Client: The target is a DUF4760 domain-containing protein, with this sequence: MSLDANSWSAIASAFAAAGSLAVAGFSYFQQRANNRNNEVEKNIDRLIALAGQANLISSLKDSSGRDFRQAANLSYAIDAAATRIIKLIDKLKLGDDESREIAGYFTDHLSFIVLEELRTKEIPQFKMDVSYSIDDVQHIQFIWKRAADFLLHDKRPD

The starting minibinder is: MLSVEEMIEELKEEAVKQFRKAAEKSIKDGKVDFDALFEEQKKIIAGYKARLESEGYSPEEVFIILYALLGVFNREWNKVKDEQAAKAAQ

Computed backbone of the complex, before any changes:
């Protein structure tokens, strides 16, 4: 089950429902709920853009495969999305369920090819080229591994 | 002395043991310390790089061997993650 507009409605409803406290506290609490909704909405547009960026990079590979620069750019887009979600979670003190919903929302906007690569590979596929340093390859592997671990594993329902 | 392919096979089991020790150490309470894991992986690779250079492999041969070891580490990382997920399900 992927996250969708119903998941965002549930998040917004939870914010509004928490505002049922005493009169003085109610106004303060309602402002907090509205600020959280605004922050989430600002980040959604950026996450959709990053998913589109990843999908575009993946669709541009030619019949001989992706070169290392393309793999690096794909990795950077995915890591930027994961980092943005992590920062949002920390800023808003979001719980595990909300974190899972946002990560799922992002991954639902990825093309099937990108999502399968994220699920099955520890580094985006690319044509080996000895002109790149092993340090650069390790760096791209690292950011991809880190992002995949967050996007796919922090929400395991076991 | 050994071909590139023979050297990859020769190094494989030792390299996996080193990486696996680092990978298991990087996991605490189900969370991965990726900075620590990355630093340890860099040390392992730097060690093999220096060793291969001292044995006379060309820069191209060194890169090919190390790249193959990175593939081995990637597969081993997947195994470590699966083992950790299985333990968490217990």
């Amino acid at each position: 089950m992927s996250l969708d507009a119903n998941s965002w409605s549930a998040i917004a409803s939870a914010f509004a429902a928490a505002g049922s406290l005493a009169v003085a506290g109610f106004s303060y609490f309602q402002q907090r709920a509205n600020n959280r909704n605004n922050e989430v909405e600002k980040n959604i547009d950026r996450l959709i853009a990053l998913a589109g960026q990843a999908n575009l990079i993946s669709s541009l590979k030619d019949s001989s495969g992706r070169d290392f620069r393309q793999a690096a750019n794909l990795s950077y887009a995915i890591d930027a999305a994961a980092t943005r979600i992590i920062k949002l979670i920390d800023k808003l003190k979001l719980g595990d369920d909300e974190s899972r919903e946002i990560a799922g929302y992002f991954t639902d906007h990825l093309s099937f090819i990108v999502l399968e690569e994220l699920r099955t590979k520890e580094i985006p596929q690319f044509k080996m080229d000895v002109s790149y340093s092993i340090d650069d390859v390790q760096h791209i592997q690292f950011i991809w591994k880190r992002a995949a671990d967050f996007l796919l594993h922090d929400k395991r329902p076991d | 002395m050994l071909s590139v392919e023979e050297m990859i096979e020769e190094l494989k089991e030792e390299a996996v043991k080193q990486f696996r020790k680092a990978a298991e150490k990087s996991i605490k309470d189900g969370k991965v310390d990726f900075d620590a894991l990355f630093e340890e992986q860099k040390k392992i690779i730097a060690g093999y790089k220096a060793r291969l250079e001292s044995e006379g492999y060309s820069p191209e041969e060194v890169f090919i061997i190390l790249y193959a070891l990175l593939g081995v580490f990637n597969r081993e990382w997947n195994k470590v993650k699966d083992e950790q997920a299985a333990k968490a399900a217990q």

Consultant: Every structure and outcome here is a computer prediction, and nothing is measured in a laboratory.

Client: The first round changes binder asparagine 74 to isoleucine, in helix 3. What happens?

Consultant: Predicted binding is greatly reduced. Asn74 rests against the target's Glu122 and Lys145 and hydrogen bonds to that lysine. Isoleucine cannot make this bond, which may matter in this setting, but the variant has no reliable placement on the target to confirm it. The starting design stays the parent.

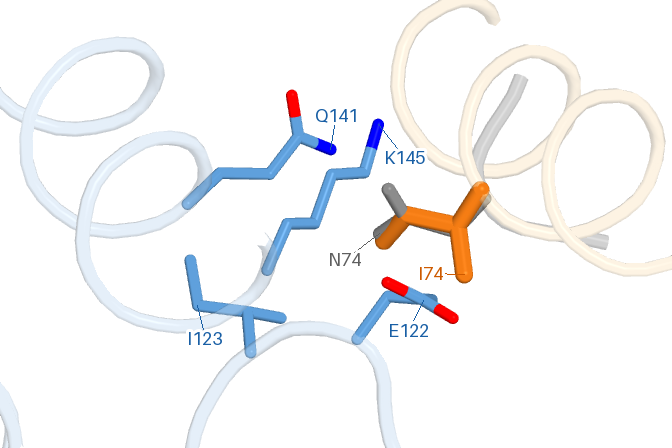
Asparagine 74 to isoleucine on the parent's pose near target Glu122 and Lys145, with the old side chain gray, the new one orange and target residues blue. Throughout, dashed lines are the polar contacts of just the one model drawn; some don't hold up in repeat predictions, and the text doesn't count them.

Client: What about leucine 66 to proline, in the same helix?

Consultant: It is predicted to bind far more weakly. Leu66 lies against the target's Ile134, whereas the variant finds no dependable binding position. Proline lacks the backbone hydrogen that helical bonding needs, so it probably distorts helix 3.

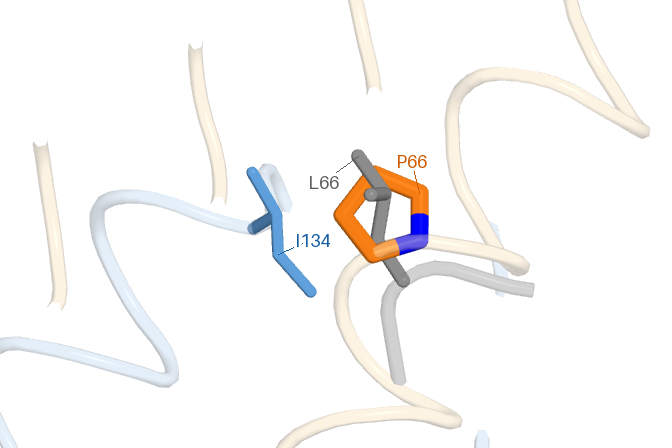
Leucine 66 to proline on the parent's pose, beside target Ile134.

Client: And leucine 66 to valine?

Consultant: The predicted effect is negative, though less severe. Valine still touches the target's Ile134, but binder Ile45 loses that residue, and binder Gln41 loses its hydrogen bond to target Gln138. New contacts from binder Phe63 and Leu70 apparently do not compensate. Valine is shorter and less suited to helices, so it may support the surrounding packing less well.

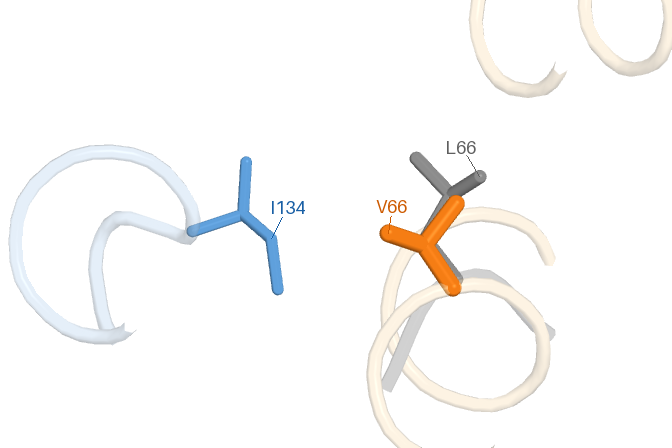
Leucine 66 to valine, beside target Ile134.

Client: How does lysine 42 to leucine fare, in helix 2?

Consultant: Predicted binding is sharply reduced, and the complex becomes uncertain. Lys42 only grazes the target's Gln138, so its contacts do not explain the drop. Its positive charge might suit the target's nearby Asp135, but that is conjecture.

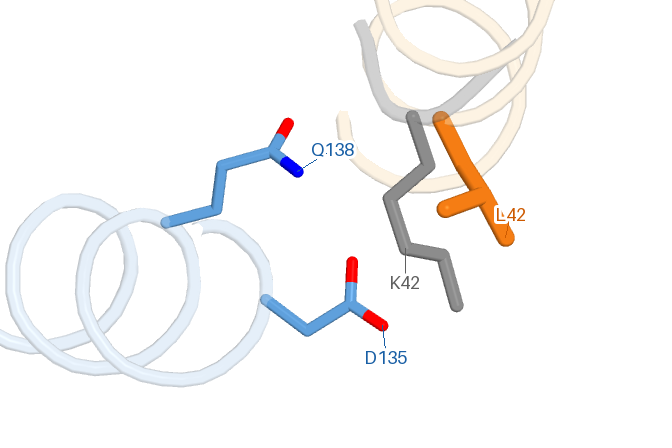
Lysine 42 to leucine on the parent's pose, near target Asp135 and Gln138.

Client: What does phenylalanine 34 to tyrosine do, also in helix 2?

Consultant: Predicted binding is improved, and this becomes the parent. The ring keeps its contacts with the target's Phe142, Arg146 and Asp149, and the added hydroxyl hydrogen bonds to Asp149. Binder Trp77 and Lys81 also gain contacts with that aspartate, while Phe63 reaches target Tyr132. Tyrosine seems to suit a spot where an aromatic surface meets charged groups.

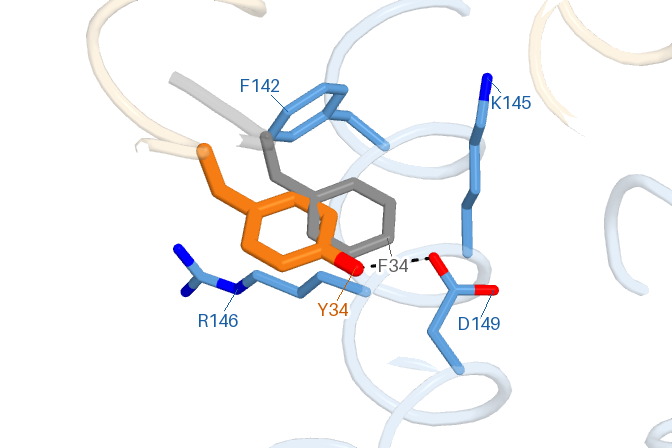
Phenylalanine 34 to tyrosine, among target Phe142, Lys145, Arg146 and Asp149.

Client: Suppose tyrosine 34 goes to phenylalanine, together with lysine 81 to glutamate in helix 3?

Consultant: Predicted binding is essentially unchanged, so the parent stays. Phe34 gives up the hydrogen bond to the target's Asp149. Lys81 forms salt bridges with target Asp149 and Asp154 but sits near the like-charged Arg156; Glu81 instead pairs with target Lys145 while sitting near the like-charged Asp149. Gains and losses may cancel on this mixed surface, though the two mutations cannot be judged separately.

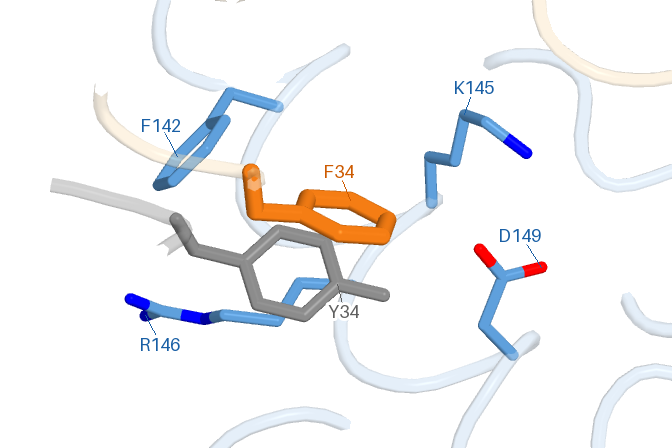
Tyrosine 34 to phenylalanine, among target Phe142, Lys145, Arg146 and Asp149.

Client: What comes of isoleucine 64 to valine, in helix 3?

Consultant: The predicted effect is neutral, and Ile64 stays. Isoleucine leans on the target's Val130, while the shorter valine merely brushes target Met128. That contact with the target's loop appears dispensable.

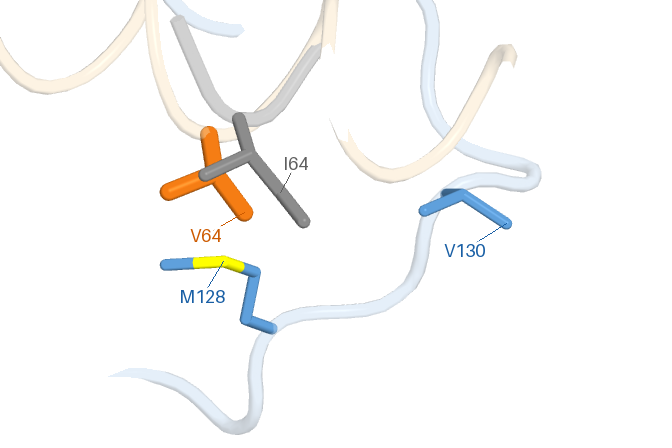
Isoleucine 64 to valine, near target Met128 and Val130.

Client: And next door, phenylalanine 63 to methionine?

Consultant: That variant is predicted to bind more weakly. Phe63 nestles among the target's Met128, Val130, Tyr132, Ile134 and Val137, where a loop meets a helix. Methionine keeps Met128 and Ile134 and adds Ser133, but loses the rest. A broad ring probably fills this hydrophobic patch better than a slender, flexible chain.

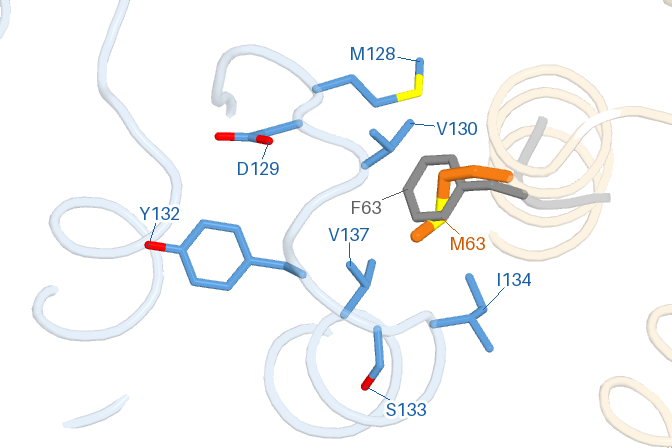
Phenylalanine 63 to methionine, among target Met128, Val130, Tyr132, Ile134 and Val137.

Client: How about phenylalanine 38 to tyrosine in helix 2, combined with asparagine 74 to isoleucine?

Consultant: The predicted effect is positive, and both mutations join the parent. Tyr38 keeps the ring's contacts with the target's His139 and Phe142, leaves Gln138 and adds a hydrogen bond to His139. Ile74 touches target Glu122 and Lys145, as asparagine does, and adds Gln141. Binder Phe73 and Trp77 now also meet Phe142, although Trp77 loses its hydrogen bond to target Asp149.

Client: How does that square with the first round?

Consultant: Context evidently matters. Here Ile74 has tyrosines at binder positions 34 and 38, and Asn74 has already lost its hydrogen bond in this round's parent, so there may be less to give up. Tyr38 is never tried alone, so the credit belongs to the pair.

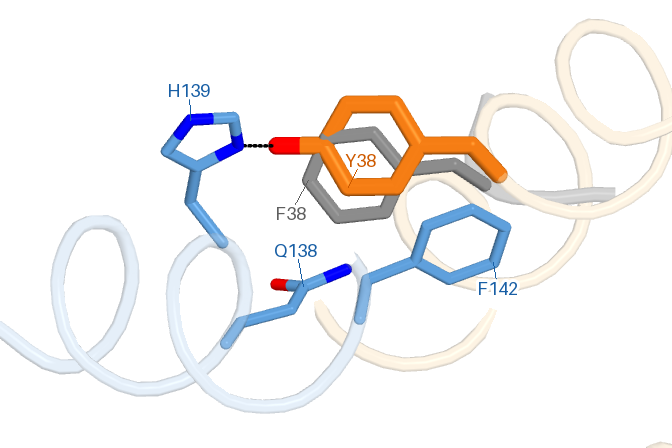
Phenylalanine 38 to tyrosine, beside target Gln138, His139 and Phe142.

Client: What about alanine 85 to lysine, late in helix 3?

Consultant: Predicted binding stays about level, and the parent keeps alanine. Neither side chain makes lasting contact with the target, so the added charge probably faces solvent.

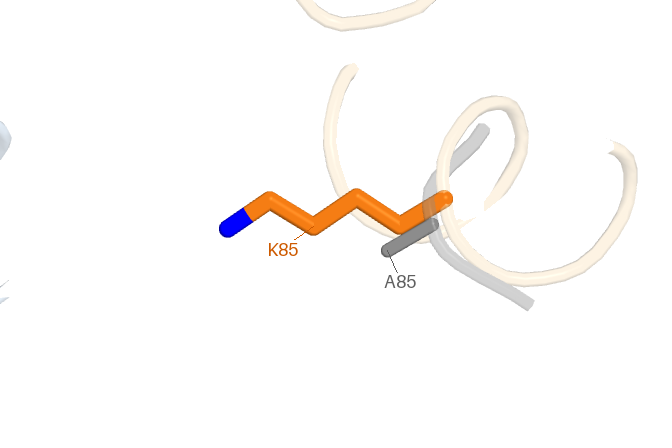
Alanine 85 to lysine, with no target residue close enough to draw.

Client: What happens with tyrosine 34 to isoleucine?

Consultant: Predicted binding is reduced. Isoleucine still touches the target's Phe142 but loses the packing against Arg146 and the hydrogen bond to Asp149. Nearby, binder Leu37 comes off Phe142, and Tyr38 loses its bond to target His139. A short, branched side chain seems unable to span what the ring covers.

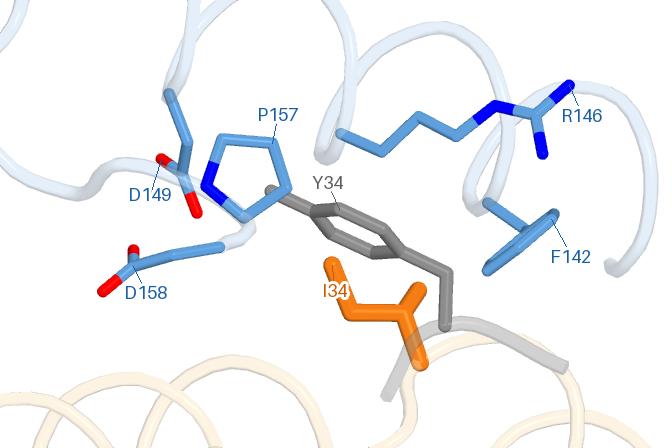
Tyrosine 34 to isoleucine, near target Phe142, Arg146 and Asp149.

Client: And aspartate 35 to glutamate, in helix 2?

Consultant: There is no appreciable change in predicted binding, so Asp35 stays. The charge is preserved, and neither residue consistently touches the target.

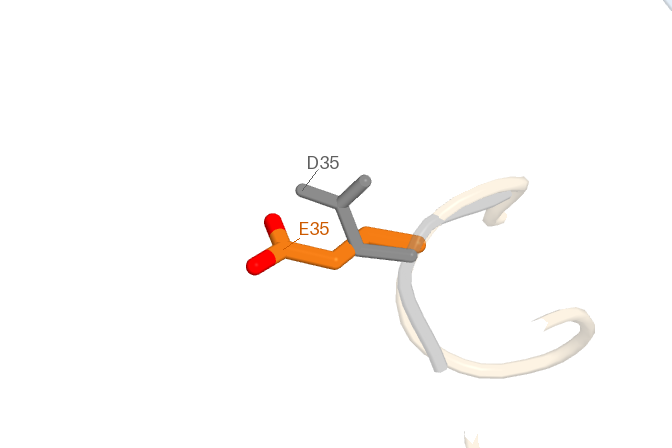
Aspartate 35 to glutamate, with no target residue within drawing range.

Client: What does leucine 70 to asparagine do, in helix 3?

Consultant: The predicted effect is strongly negative, with no trustworthy arrangement of the two proteins. Leu70 sits against the target's Val137 and Gln138, and its backbone hydrogen bonds to Gln141. Asparagine has the same backbone, so the likelier problem is a polar amide replacing hydrophobic packing in the middle of the interface.

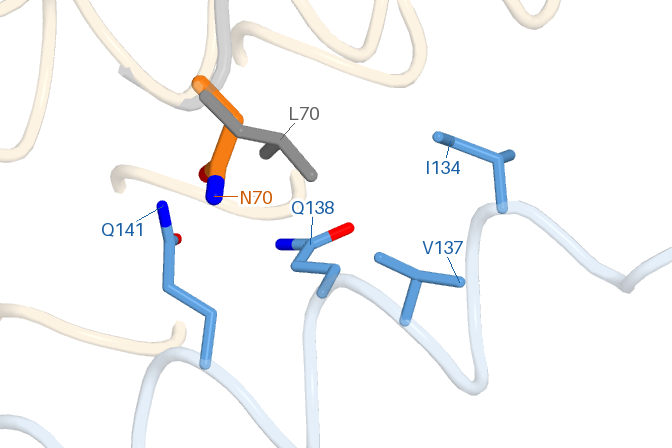
Leucine 70 to asparagine on the parent's pose, near target Ile134, Val137, Gln138 and Gln141.

Client: How does leucine 37 to lysine turn out, in helix 2?

Consultant: It is predicted to bind much more weakly. Leu37 presses against the target's Phe142, whereas lysine holds no stable contact. Binder Tyr38 also loses its bond to target His139, and binder Leu70 slips off target Val137. A charge probably fits poorly in the hydrophobic cluster around Phe142.

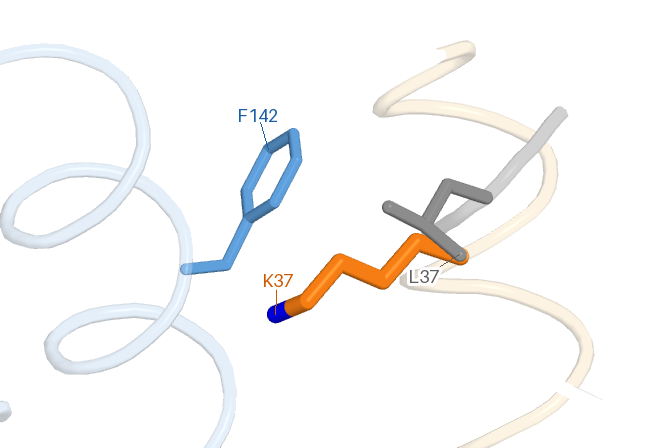
Leucine 37 to lysine, beside target Phe142.

Client: What about glutamine 41 to asparagine in helix 2, with lysine 81 to glutamine?

Consultant: Predicted binding is about the same, and neither mutation is kept. Gln41 hydrogen bonds to the target's Gln138 and Gln141; the shorter asparagine loses both bonds and touches Phe142 instead. Gln81 replaces a salt bridge to target Asp149 with hydrogen bonds to Asp149 and Lys145. Binder Tyr38 also loses its bond to target His139. None of the lost bonds appears indispensable, though the new contacts may mask a cost.

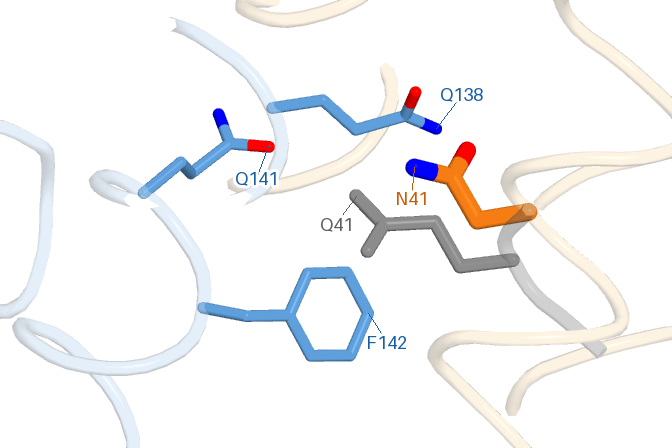
Glutamine 41 to asparagine, near target Gln138, Gln141 and Phe142.

Client: And glutamine 41 to isoleucine?

Consultant: Predicted binding is heavily reduced, and the variant's position on the target is left in doubt. Isoleucine cannot hydrogen bond to the target's Gln138 or Gln141, but the asparagine variant manages without those bonds too. A branched, nonpolar side chain may simply fit badly against these amides.

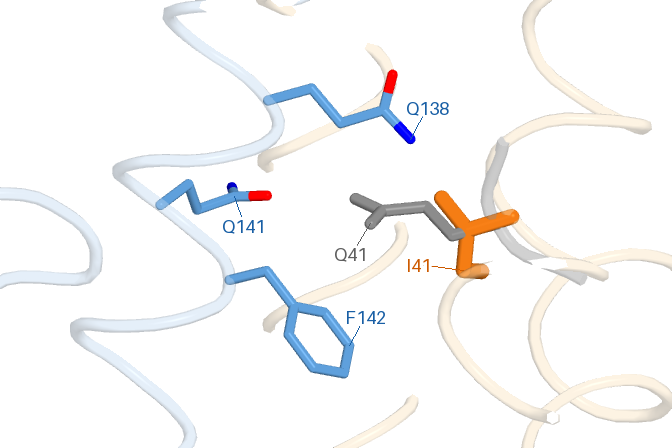
Glutamine 41 to isoleucine on the parent's pose, near target Gln138, Gln141 and Phe142.

Client: What comes of tyrosine 34 to arginine, with aspartate 82 to glutamate in helix 3?

Consultant: The pair is predicted to bind far more weakly. Arg34 still touches the target's Phe142 and Arg146, but loses the hydrogen bond to Asp149 and brings a positive charge close to Arg146. Binder position 82 has no persistent target contact either way. Repulsion and the missing ring at position 34 are the likelier causes, although this round does not isolate them.

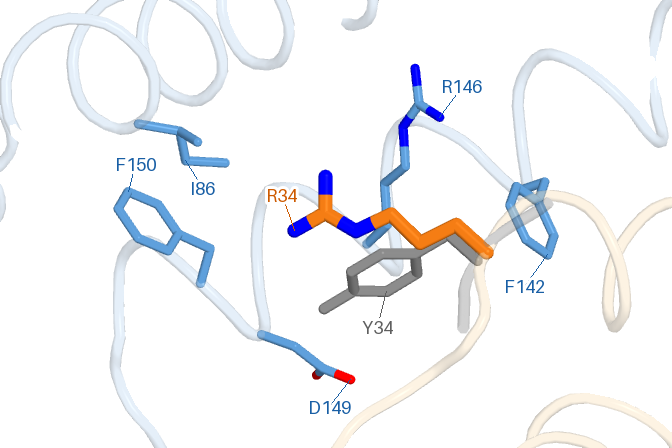
Tyrosine 34 to arginine, near target Phe142, Arg146 and Asp149.

Client: Which design is best overall?

Consultant: The one carrying phenylalanine 34 to tyrosine, phenylalanine 38 to tyrosine and asparagine 74 to isoleucine. It is predicted to bind much more tightly than the starting design, with a confidently modelled interface. Its sequence is: MLSVEEMIEELKEEAVKQFRKAAEKSIKDGKVDYDALYEEQKKIIAGYKARLESEGYSPEEVFIILYALLGVFIREWNKVKDEQAAKAAQ

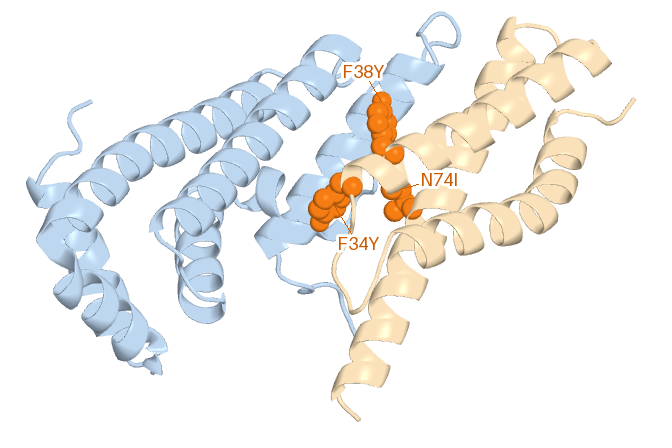
The final complex, with the target pale blue, the binder pale orange and the side chains that differ from the start as orange spheres.

Client: What does this target want from a binder?

Consultant: The predictions favor hydrophobic packing at two patches. Binder Phe63, Leu66, Tyr67 and Leu70 cover the one around target Met128, Ile134 and Val137, with a ring preferred at 63 and leucine at 66 and 70. Binder Tyr34, Leu37, Tyr38, Phe73 and Trp77 surround target Phe142.

They also favor polar groups beside that packing: an aromatic residue at binder position 34, preferably tyrosine reaching target Asp149, and an amide at 41 facing the target's glutamines. Tyr38 and Ile74 are supported only together, with Tyr34 present. Binder positions 35, 64 and 85 tolerate the substitutions tried, as does 81 within paired mutations.

The predictions argue against proline within helix 3, polar or charged residues at binder positions 37 and 70, and the nonpolar replacements tried at 41 and 42. They also disfavor giving up the rings at 34 and 63, and probably a positive charge beside the target's Arg146.